The target was the Sle1_048 protein from Streptomyces.

Target sequence: MAITTLAPADYSPAPIADPVTYKEAALLFMETGYPEFQSNLKTVVRKLTRWGTQDGLRTERRGGVDHVSFSDLLEAHARRHPSPGRP

Starting antibody Fv, numbered sequentially along each chain: VH: QVQLQQSGPRLVRPSQTLSLTCAISGDSVGSRSKDWSWIRQSPSRGLEWLGRTEYENEWENDYAVSVKSRITVNPDTSRNQFTLQLNSVTPEDTALYYCARLDYSIDGGDIWGQGTLVTVSS VL: QSALTQPASVSGSPGQSITISCTGTSSFNGGSPDFSWYQQHPDKAPKVLLYEVDDRFSGVSSRFSGSKSGNTASLTISGLQAEDQADYHCSSETSSNSLVFGGGTKLTVL

A model of the two together, with the target as the first chain:
Amino acid sequence: MAITTLAPADYSPAPIADPVTYKEAALLFMETGYPEFQSNLKTVVRKLTRWGTQDGLRTERRGGVDHVSFSDLLEAHARRHPSPGRP
Amino acid sequence: QVQLQQSGPRLVRPSQTLSLTCAISGDSVGSRSKDWSWIRQSPSRGLEWLGRTEYENEWENDYAVSVKSRITVNPDTSRNQFTLQLNSVTPEDTALYYCARLDYSIDGGDIWGQGTLVTVSS
Amino acid sequence: QSALTQPASVSGSPGQSITISCTGTSSFNGGSPDFSWYQQHPDKAPKVLLYEVDDRFSGVSSRFSGSKSGNTASLTISGLQAEDQADYHCSSETSSNSLVFGGGTKLTVL
Repeated sequence: MAITTLAPADYSPAPIADPVTYKEAALLFMETGYPEFQSNLKTVVRKLTRWGTQDGLRTERRGGVDHVSFSDLLEAHARRHPSPGRP
Repeated sequence: QVQLQQSGPRLVRPSQTLSLTCAISGDSVGSRSKDWSWIRQSPSRGLEWLGRTEYENEWENDYAVSVKSRITVNPDTSRNQFTLQLNSVTPEDTALYYCARLDYSIDGGDIWGQGTLVTVSS
Repeated sequence: QSALTQPASVSGSPGQSITISCTGTSSFNGGSPDFSWYQQHPDKAPKVLLYEVDDRFSGVSSRFSGSKSGNTASLTISGLQAEDQADYHCSSETSSNSLVFGGGTKLTVL
């Protein structure tokens, strides 16, 4: 019988990979050249925040600010824009 | 359900400060990524956005260029409201004033107050 | 004199399609602005129909659709109904984080 050494009190969710704020993500998306992101920063932040809400993306609070996975946002973009090219 | 209830004077004299209050129920003024705006409407100017306050990582304010030197929009988390102050009013500021939560998320939509007709006259 | 130009009025008959235009200057958001559309019935506050050019809010009829070419957005209303008679406003954000409304278009359903 294999014994798993996990202790209940030590379990926590894995940190989110490639964490960004929505503001940081918006700046990155604005660099992509897609026309929909050639808008002002506040508009792009709101677009990405809406995707996070619609898709139920996990957030993690760091330094008093919510962070989301940039990879999750890239997947959210792909779900809405099934383009053959990948960013 | 979210409601916005406006209050404030309906007659203001030229050169005075116009002050309006928008009380929020069903949401918090400190909610992230919610645009708390003041908009006015008149026959001569149509709809005119004046300014907003919004909480992201900190409180951020944006104001229309035409009123930027005269306007202040302030959140008040303890009373759950936000206010408009417009200094040095003239008859050109006569309008129907709305507060609104402009929300671009699918679950939010926009919510508008009932409107306050403000007359600036001697 | 809004920076977003709309026709003052348009008209159509029940069942027809109509299109309302909204043209900004090239100074909006580096030349590719996102547009929103609002409907306003008499004595009522505006109500958002579309954002990001063509995204409908939940509960907005699919008869309302949007498109954009350059700095011109279009709202199309298909299958016109009497209750569509209203004022229609476009809006967009400037590069300086200001929201701007168009002058508005009165739609008459004849």

All structures and binding outcomes here were predicted by computation, and none was measured.

## Light Glu93→Leu

The light Glu93→Leu mutant was predicted to bind more tightly than the starting design. The starting Fv could not be placed reliably on the target, whereas the new leucine in CDR-L3 lay against target Lys42, Thr43 and Arg46. Lysine and arginine carry their charges on long hydrocarbon stems, which probably offered leucine a suitable surface. The mutation was kept.

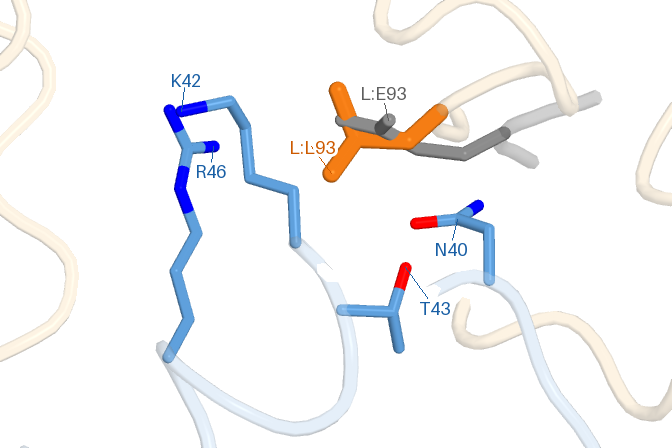
Light Glu93→Leu, with the old side chain in gray, the new one in orange, and target Asn40, Lys42, Thr43 and Arg46 in blue. Only one of the repeated predictions is pictured each time, with dashes for its possible hydrogen bonds; a bond that most other predictions lack is treated as absent in the text.

## Heavy Arg32→Gln

The computed effect of heavy Arg32→Gln on binding was positive. This CDR-H1 arginine had formed a salt bridge with target Asp66, but close to the like charge of target Arg61. Glutamine rested against target Val65 and Asp66 and hydrogen-bonded to the latter's backbone, probably relieving repulsion while preserving contact. Elsewhere, heavy Asn57 met target Lys23, and heavy Tyr104 gained a hydrogen bond to target Arg46 while leaving target Thr49. This mutation was also kept.

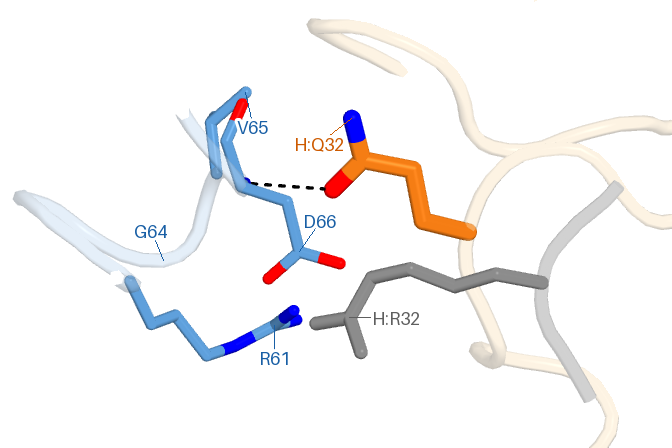
Heavy Arg32→Gln beside target Arg61, Gly64, Val65 and Asp66.

## Heavy Tyr104→Trp

With heavy Tyr104→Trp, the Fv was expected to bind less avidly than the best design so far. The CDR-H3 tyrosine had lain against target Arg46 and hydrogen-bonded to it, while its backbone bonded to target Arg50. Tryptophan preserved the packing but neither bond, suggesting that a larger ring without the hydroxyl fitted less well. Tyrosine was retained.

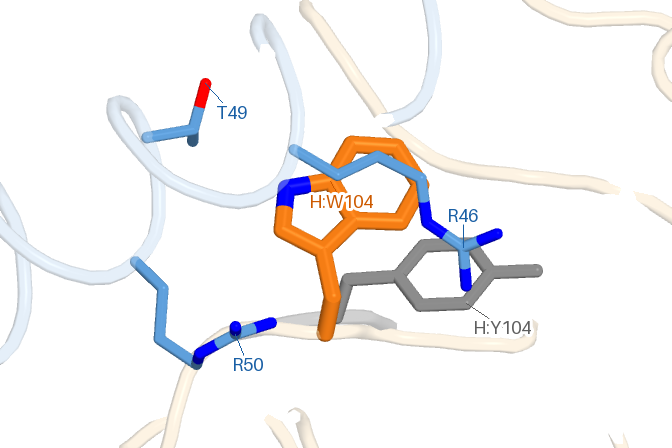
Heavy Tyr104→Trp with target Arg46, Thr49 and Arg50.

## Light Ser32→Val

The light Ser32→Val mutant was predicted to bind far more loosely than the best design so far. Serine in CDR-L1 had contacted target Glu36 and shared a backbone hydrogen bond with target Gln38. With valine, no reliable complex emerged. Its branching next to the backbone may have disfavored the loop shape needed for that bond. The mutation was dropped.

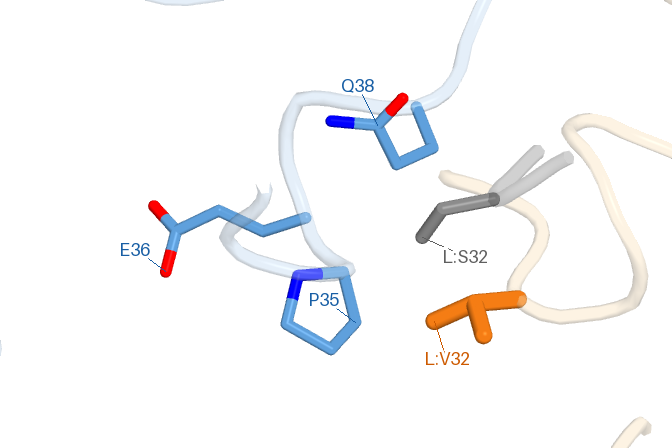
Light Ser32→Val with target Pro35, Glu36 and Gln38.

## Heavy Asp107→Gly

Heavy Asp107→Gly had a strongly negative effect on modelled binding and was discarded. The aspartate had only grazed target Thr53, yet without it the position of the Fv became uncertain. So slight a contact did not explain the loss, although glycine may have made CDR-H3 too flexible.

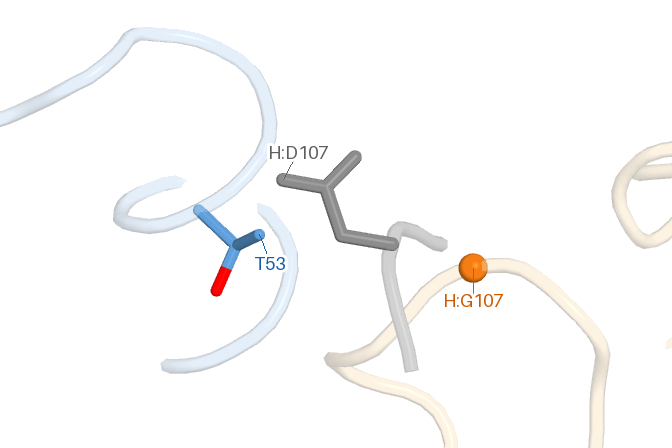
Heavy Asp107→Gly with target Thr53.

## Light Tyr51→Phe

The Fv carrying light Tyr51→Phe was expected to bind about as avidly as the best design so far. At this framework position, either ring rested against target Arg50, so the tyrosine hydroxyl appeared to contribute little. The mutation was not carried forward.

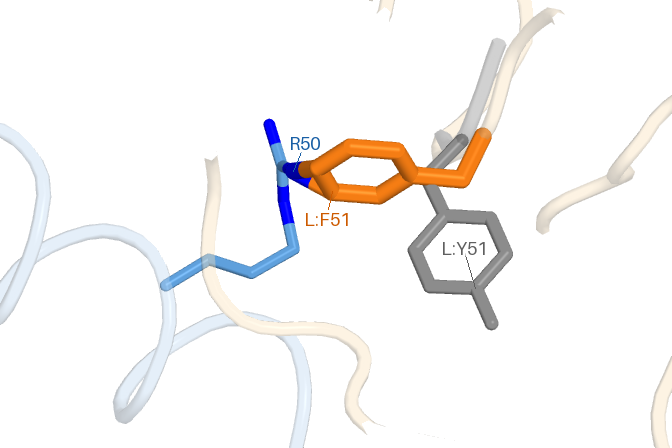
Light Tyr51→Phe beside target Arg50.

## Heavy Asn57→Ala and light Gly30→Leu

The mutant combining heavy Asn57→Ala and light Gly30→Leu was predicted to bind much more weakly than the best design so far. The CDR-H2 asparagine had hydrogen-bonded to target Thr21 and lain against both it and target Lys23, while the CDR-L1 glycine had only brushed target Gln38. The mutant had no dependable binding orientation. Either the change in CDR-H2 or the added bulk in CDR-L1 could have been responsible, and neither was tested alone. Both were dropped.

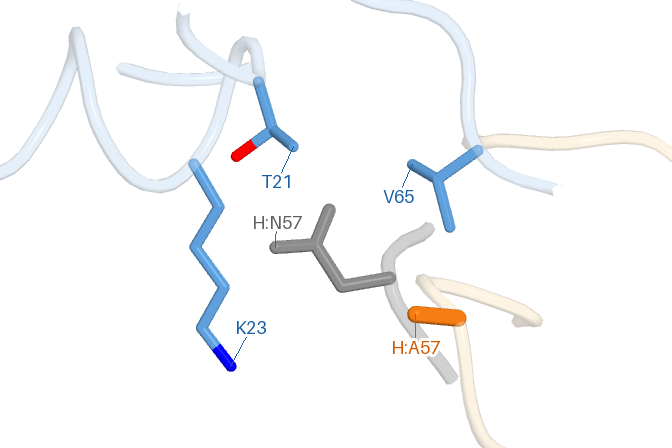
Heavy Asn57→Ala with target Thr21, Lys23 and Val65.

## Heavy Tyr104→Ala

The computed effect of heavy Tyr104→Ala on binding was strongly negative. Alanine gave up the packing and hydrogen bond with target Arg46 and kept only a faint contact with target Arg50. More distant interactions also disappeared, including a salt bridge from heavy Asp62 to target Lys42. Together with the milder loss for tryptophan, this suggested that an aromatic ring supplied much of the position's value and that tyrosine's hydrogen bonding added more. Tyrosine stayed.

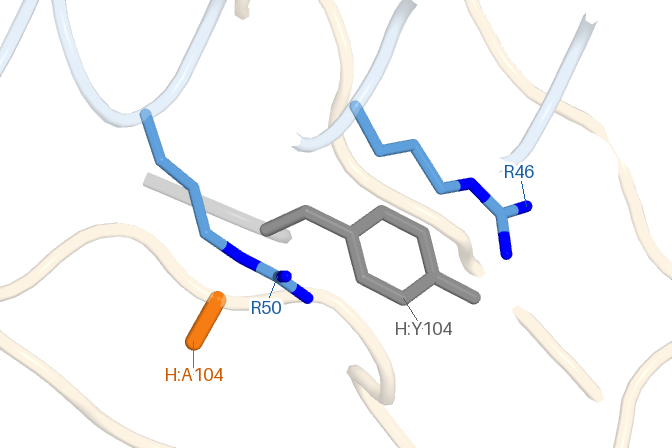
Heavy Tyr104→Ala with target Arg46 and Arg50.

## Light Tyr51→Phe and Leu93→Val

With light Tyr51→Phe and light Leu93→Val, the Fv was expected to bind far less avidly than the best design so far. Phenylalanine still lay against target Arg50, but valine only skimmed target Asn40, Thr43 and Arg46, where leucine had nestled against target Lys42, Thr43 and Arg46. Because the phenylalanine had been neutral alone, valine was the likely cause, probably being too short to fill the site. Neither mutation was kept.

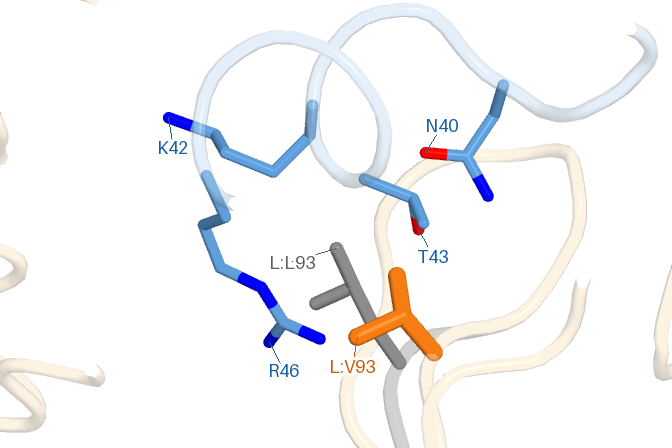
Light Leu93→Val with target Asn40, Lys42, Thr43 and Arg46.

## Heavy Glu60→Gln

Predicted binding for the heavy Glu60→Gln mutant was far looser than for the best design so far. This CDR-H2 glutamate had formed salt bridges with target Lys23 and Lys42, and the mutant could not be placed with confidence. Glutamine has nearly the same size and shape but is neutral, so the negative charge was probably what mattered. Glutamate was retained.

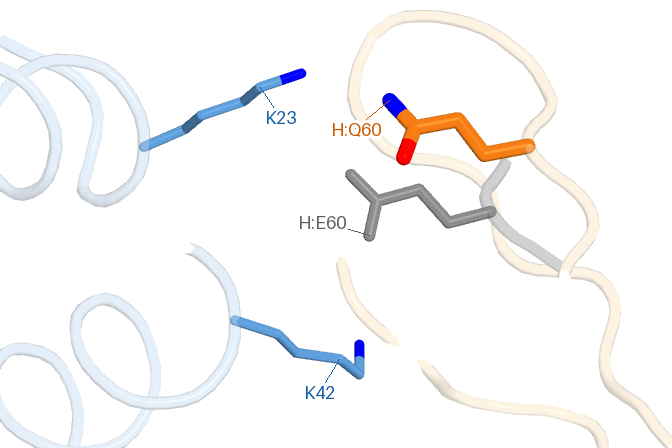
Heavy Glu60→Gln with target Lys23 and Lys42.

## Heavy Gln32→Ser

Heavy Gln32→Ser had a large negative effect on computed binding. In place of glutamine's packing and its hydrogen bond to the backbone of target Asp66, serine made only glancing contacts with target Arg61, Gly64, Val65 and Asp66. The bond between heavy Tyr104 and target Arg46 was also lost. Removing the original arginine's charge was apparently not enough, since the side chain also needed the length to reach the target. Glutamine stayed.

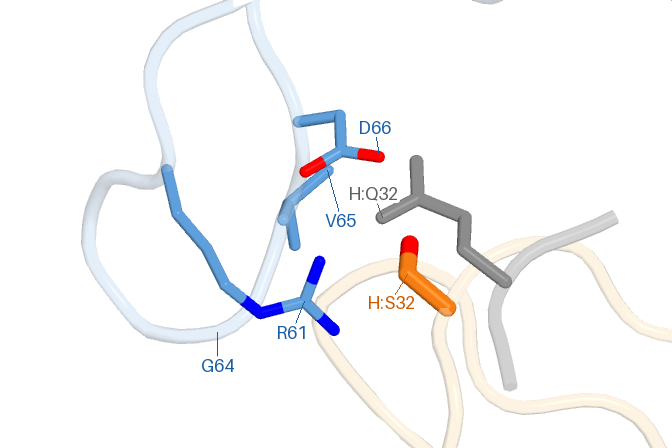
Heavy Gln32→Ser beside target Arg61, Gly64, Val65 and Asp66.

## Heavy Asn57→Gly and light Thr94→Asp

The Fv with heavy Asn57→Gly and light Thr94→Asp was expected to bind more avidly than the best design so far. Glycine surrendered the asparagine's contacts with target Thr21 and Lys23 and lightly touched target Gly64 and Val65. In CDR-L3, where threonine had scarcely met target Asn40, aspartate bonded to it through its own backbone, while neighboring light Leu93 lost its packing against target Thr43.

The new bond, an added negative charge near a basic surface, or greater freedom in CDR-H2 might each have helped, but the two mutations were not tested separately. The asparagine's contacts were evidently dispensable in this combination. Both mutations were carried forward.

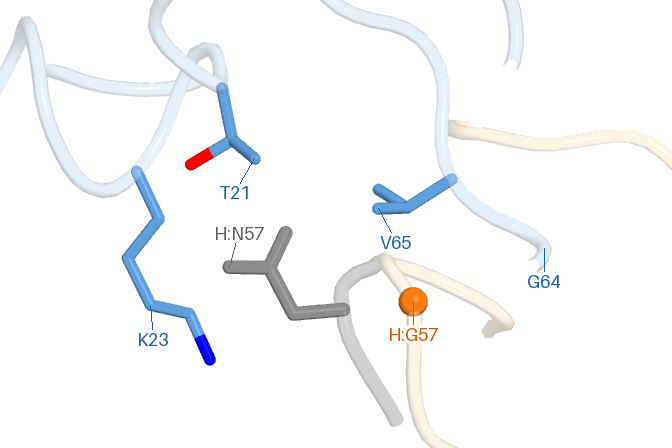
Heavy Asn57→Gly with target Thr21, Lys23, Gly64 and Val65.

## Light Ser32→Asn

The light Ser32→Asn mutant was predicted to bind on a par with the best design so far. The serine backbone had hydrogen-bonded to target Gln38 and Ser39, whereas asparagine bonded to the backbone of target Pro35 and Glu36. One set of polar contacts seemed to compensate for the other, in contrast to the earlier result with nonpolar valine. Serine remained in place.

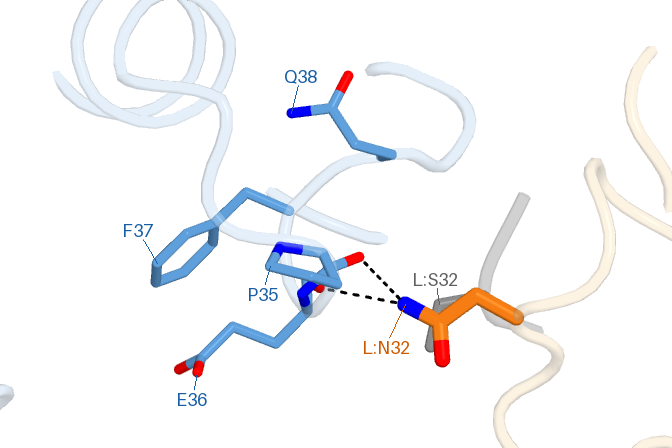
Light Ser32→Asn with target Pro35, Glu36, Phe37 and Gln38.

## Light Gly31→Asp

The modelled effect of light Gly31→Asp on binding was negative. Glycine had only brushed target Gln38 and Ser39, and aspartate gained a backbone hydrogen bond with the former. However, light Asn29 lost its bond to target Ser39, and light Glu52 lost its salt bridge with target Arg50. These losses may have outweighed both the local gain and new packing elsewhere against target Thr43 and Lys47. The mutation was dropped.

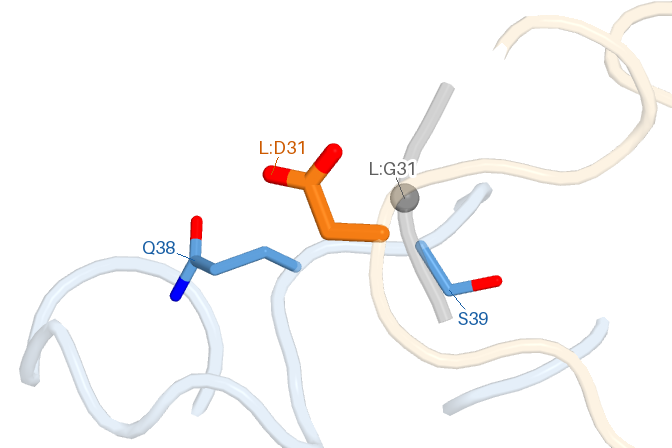
Light Gly31→Asp beside target Gln38 and Ser39.

## Heavy Asp35→His

With heavy Asp35→His, the Fv was expected to bind less avidly than the best design so far. The CDR-H1 aspartate had pressed against target Arg46 in a salt bridge, whereas histidine hardly reached target Lys42 or Arg46. Heavy Glu54 also lost its bridge to that arginine. Although heavy Arg52 no longer sat close to the like charge of target Arg46, this relief apparently did not repay the lost charge pairing. Aspartate was retained.

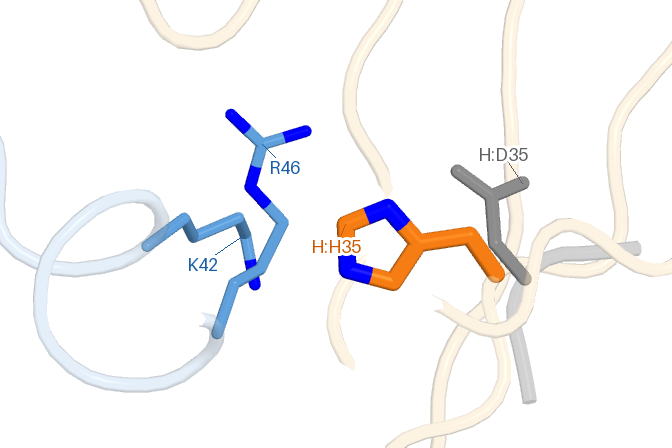
Heavy Asp35→His with target Lys42 and Arg46.

## The resulting design

The best design overall carried heavy Arg32→Gln and Asn57→Gly with light Glu93→Leu and Thr94→Asp. It was predicted to bind far better than the starting Fv, although its interface was modelled with only moderate confidence.

Final sequence: VH: QVQLQQSGPRLVRPSQTLSLTCAISGDSVGSQSKDWSWIRQSPSRGLEWLGRTEYEGEWENDYAVSVKSRITVNPDTSRNQFTLQLNSVTPEDTALYYCARLDYSIDGGDIWGQGTLVTVSS VL: QSALTQPASVSGSPGQSITISCTGTSSFNGGSPDFSWYQQHPDKAPKVLLYEVDDRFSGVSSRFSGSKSGNTASLTISGLQAEDQADYHCSSLDSSNSLVFGGGTKLTVL

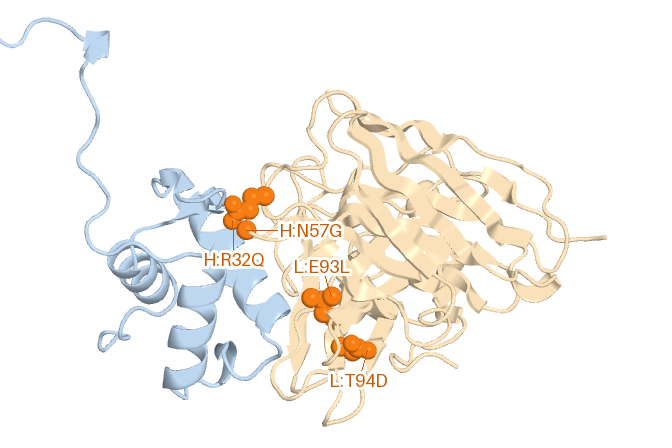
The final complex, with the target in pale blue, the Fv in pale orange, and the side chains that differ from the start as orange spheres.

## What the target asked of a binder

The predictions favored acidic side chains facing the target's lysines and arginines. Heavy Asp35 paired with target Arg46, heavy Glu54 with target Lys42 and Arg46, and heavy Glu60 with target Lys23 and Lys42. Light Glu52 and Asp55 both engaged target Arg50, and the glutamate also reached target Lys47.

The same basic residues offered surfaces for packing, best met among the variants tried by leucine at light 93, tyrosine at heavy 104, and either tyrosine or phenylalanine at light 51. Exposed target backbone was suited to neutral polar partners, namely a long glutamine at heavy 32 and serine or asparagine at light 32. Heavy Gly57 and light Asp94 were supported only as a pair.

The predictions argued against removing the acids at heavy 35, 60 or 107, placing a positive charge beside target Arg61, shortening the side chains at heavy 32, heavy 104 or light 93, and enlarging the ring at heavy 104. They also disfavored valine at light 32 and aspartate at light 31, a sign that even against this basic surface the value of a negative charge depended on where it sat.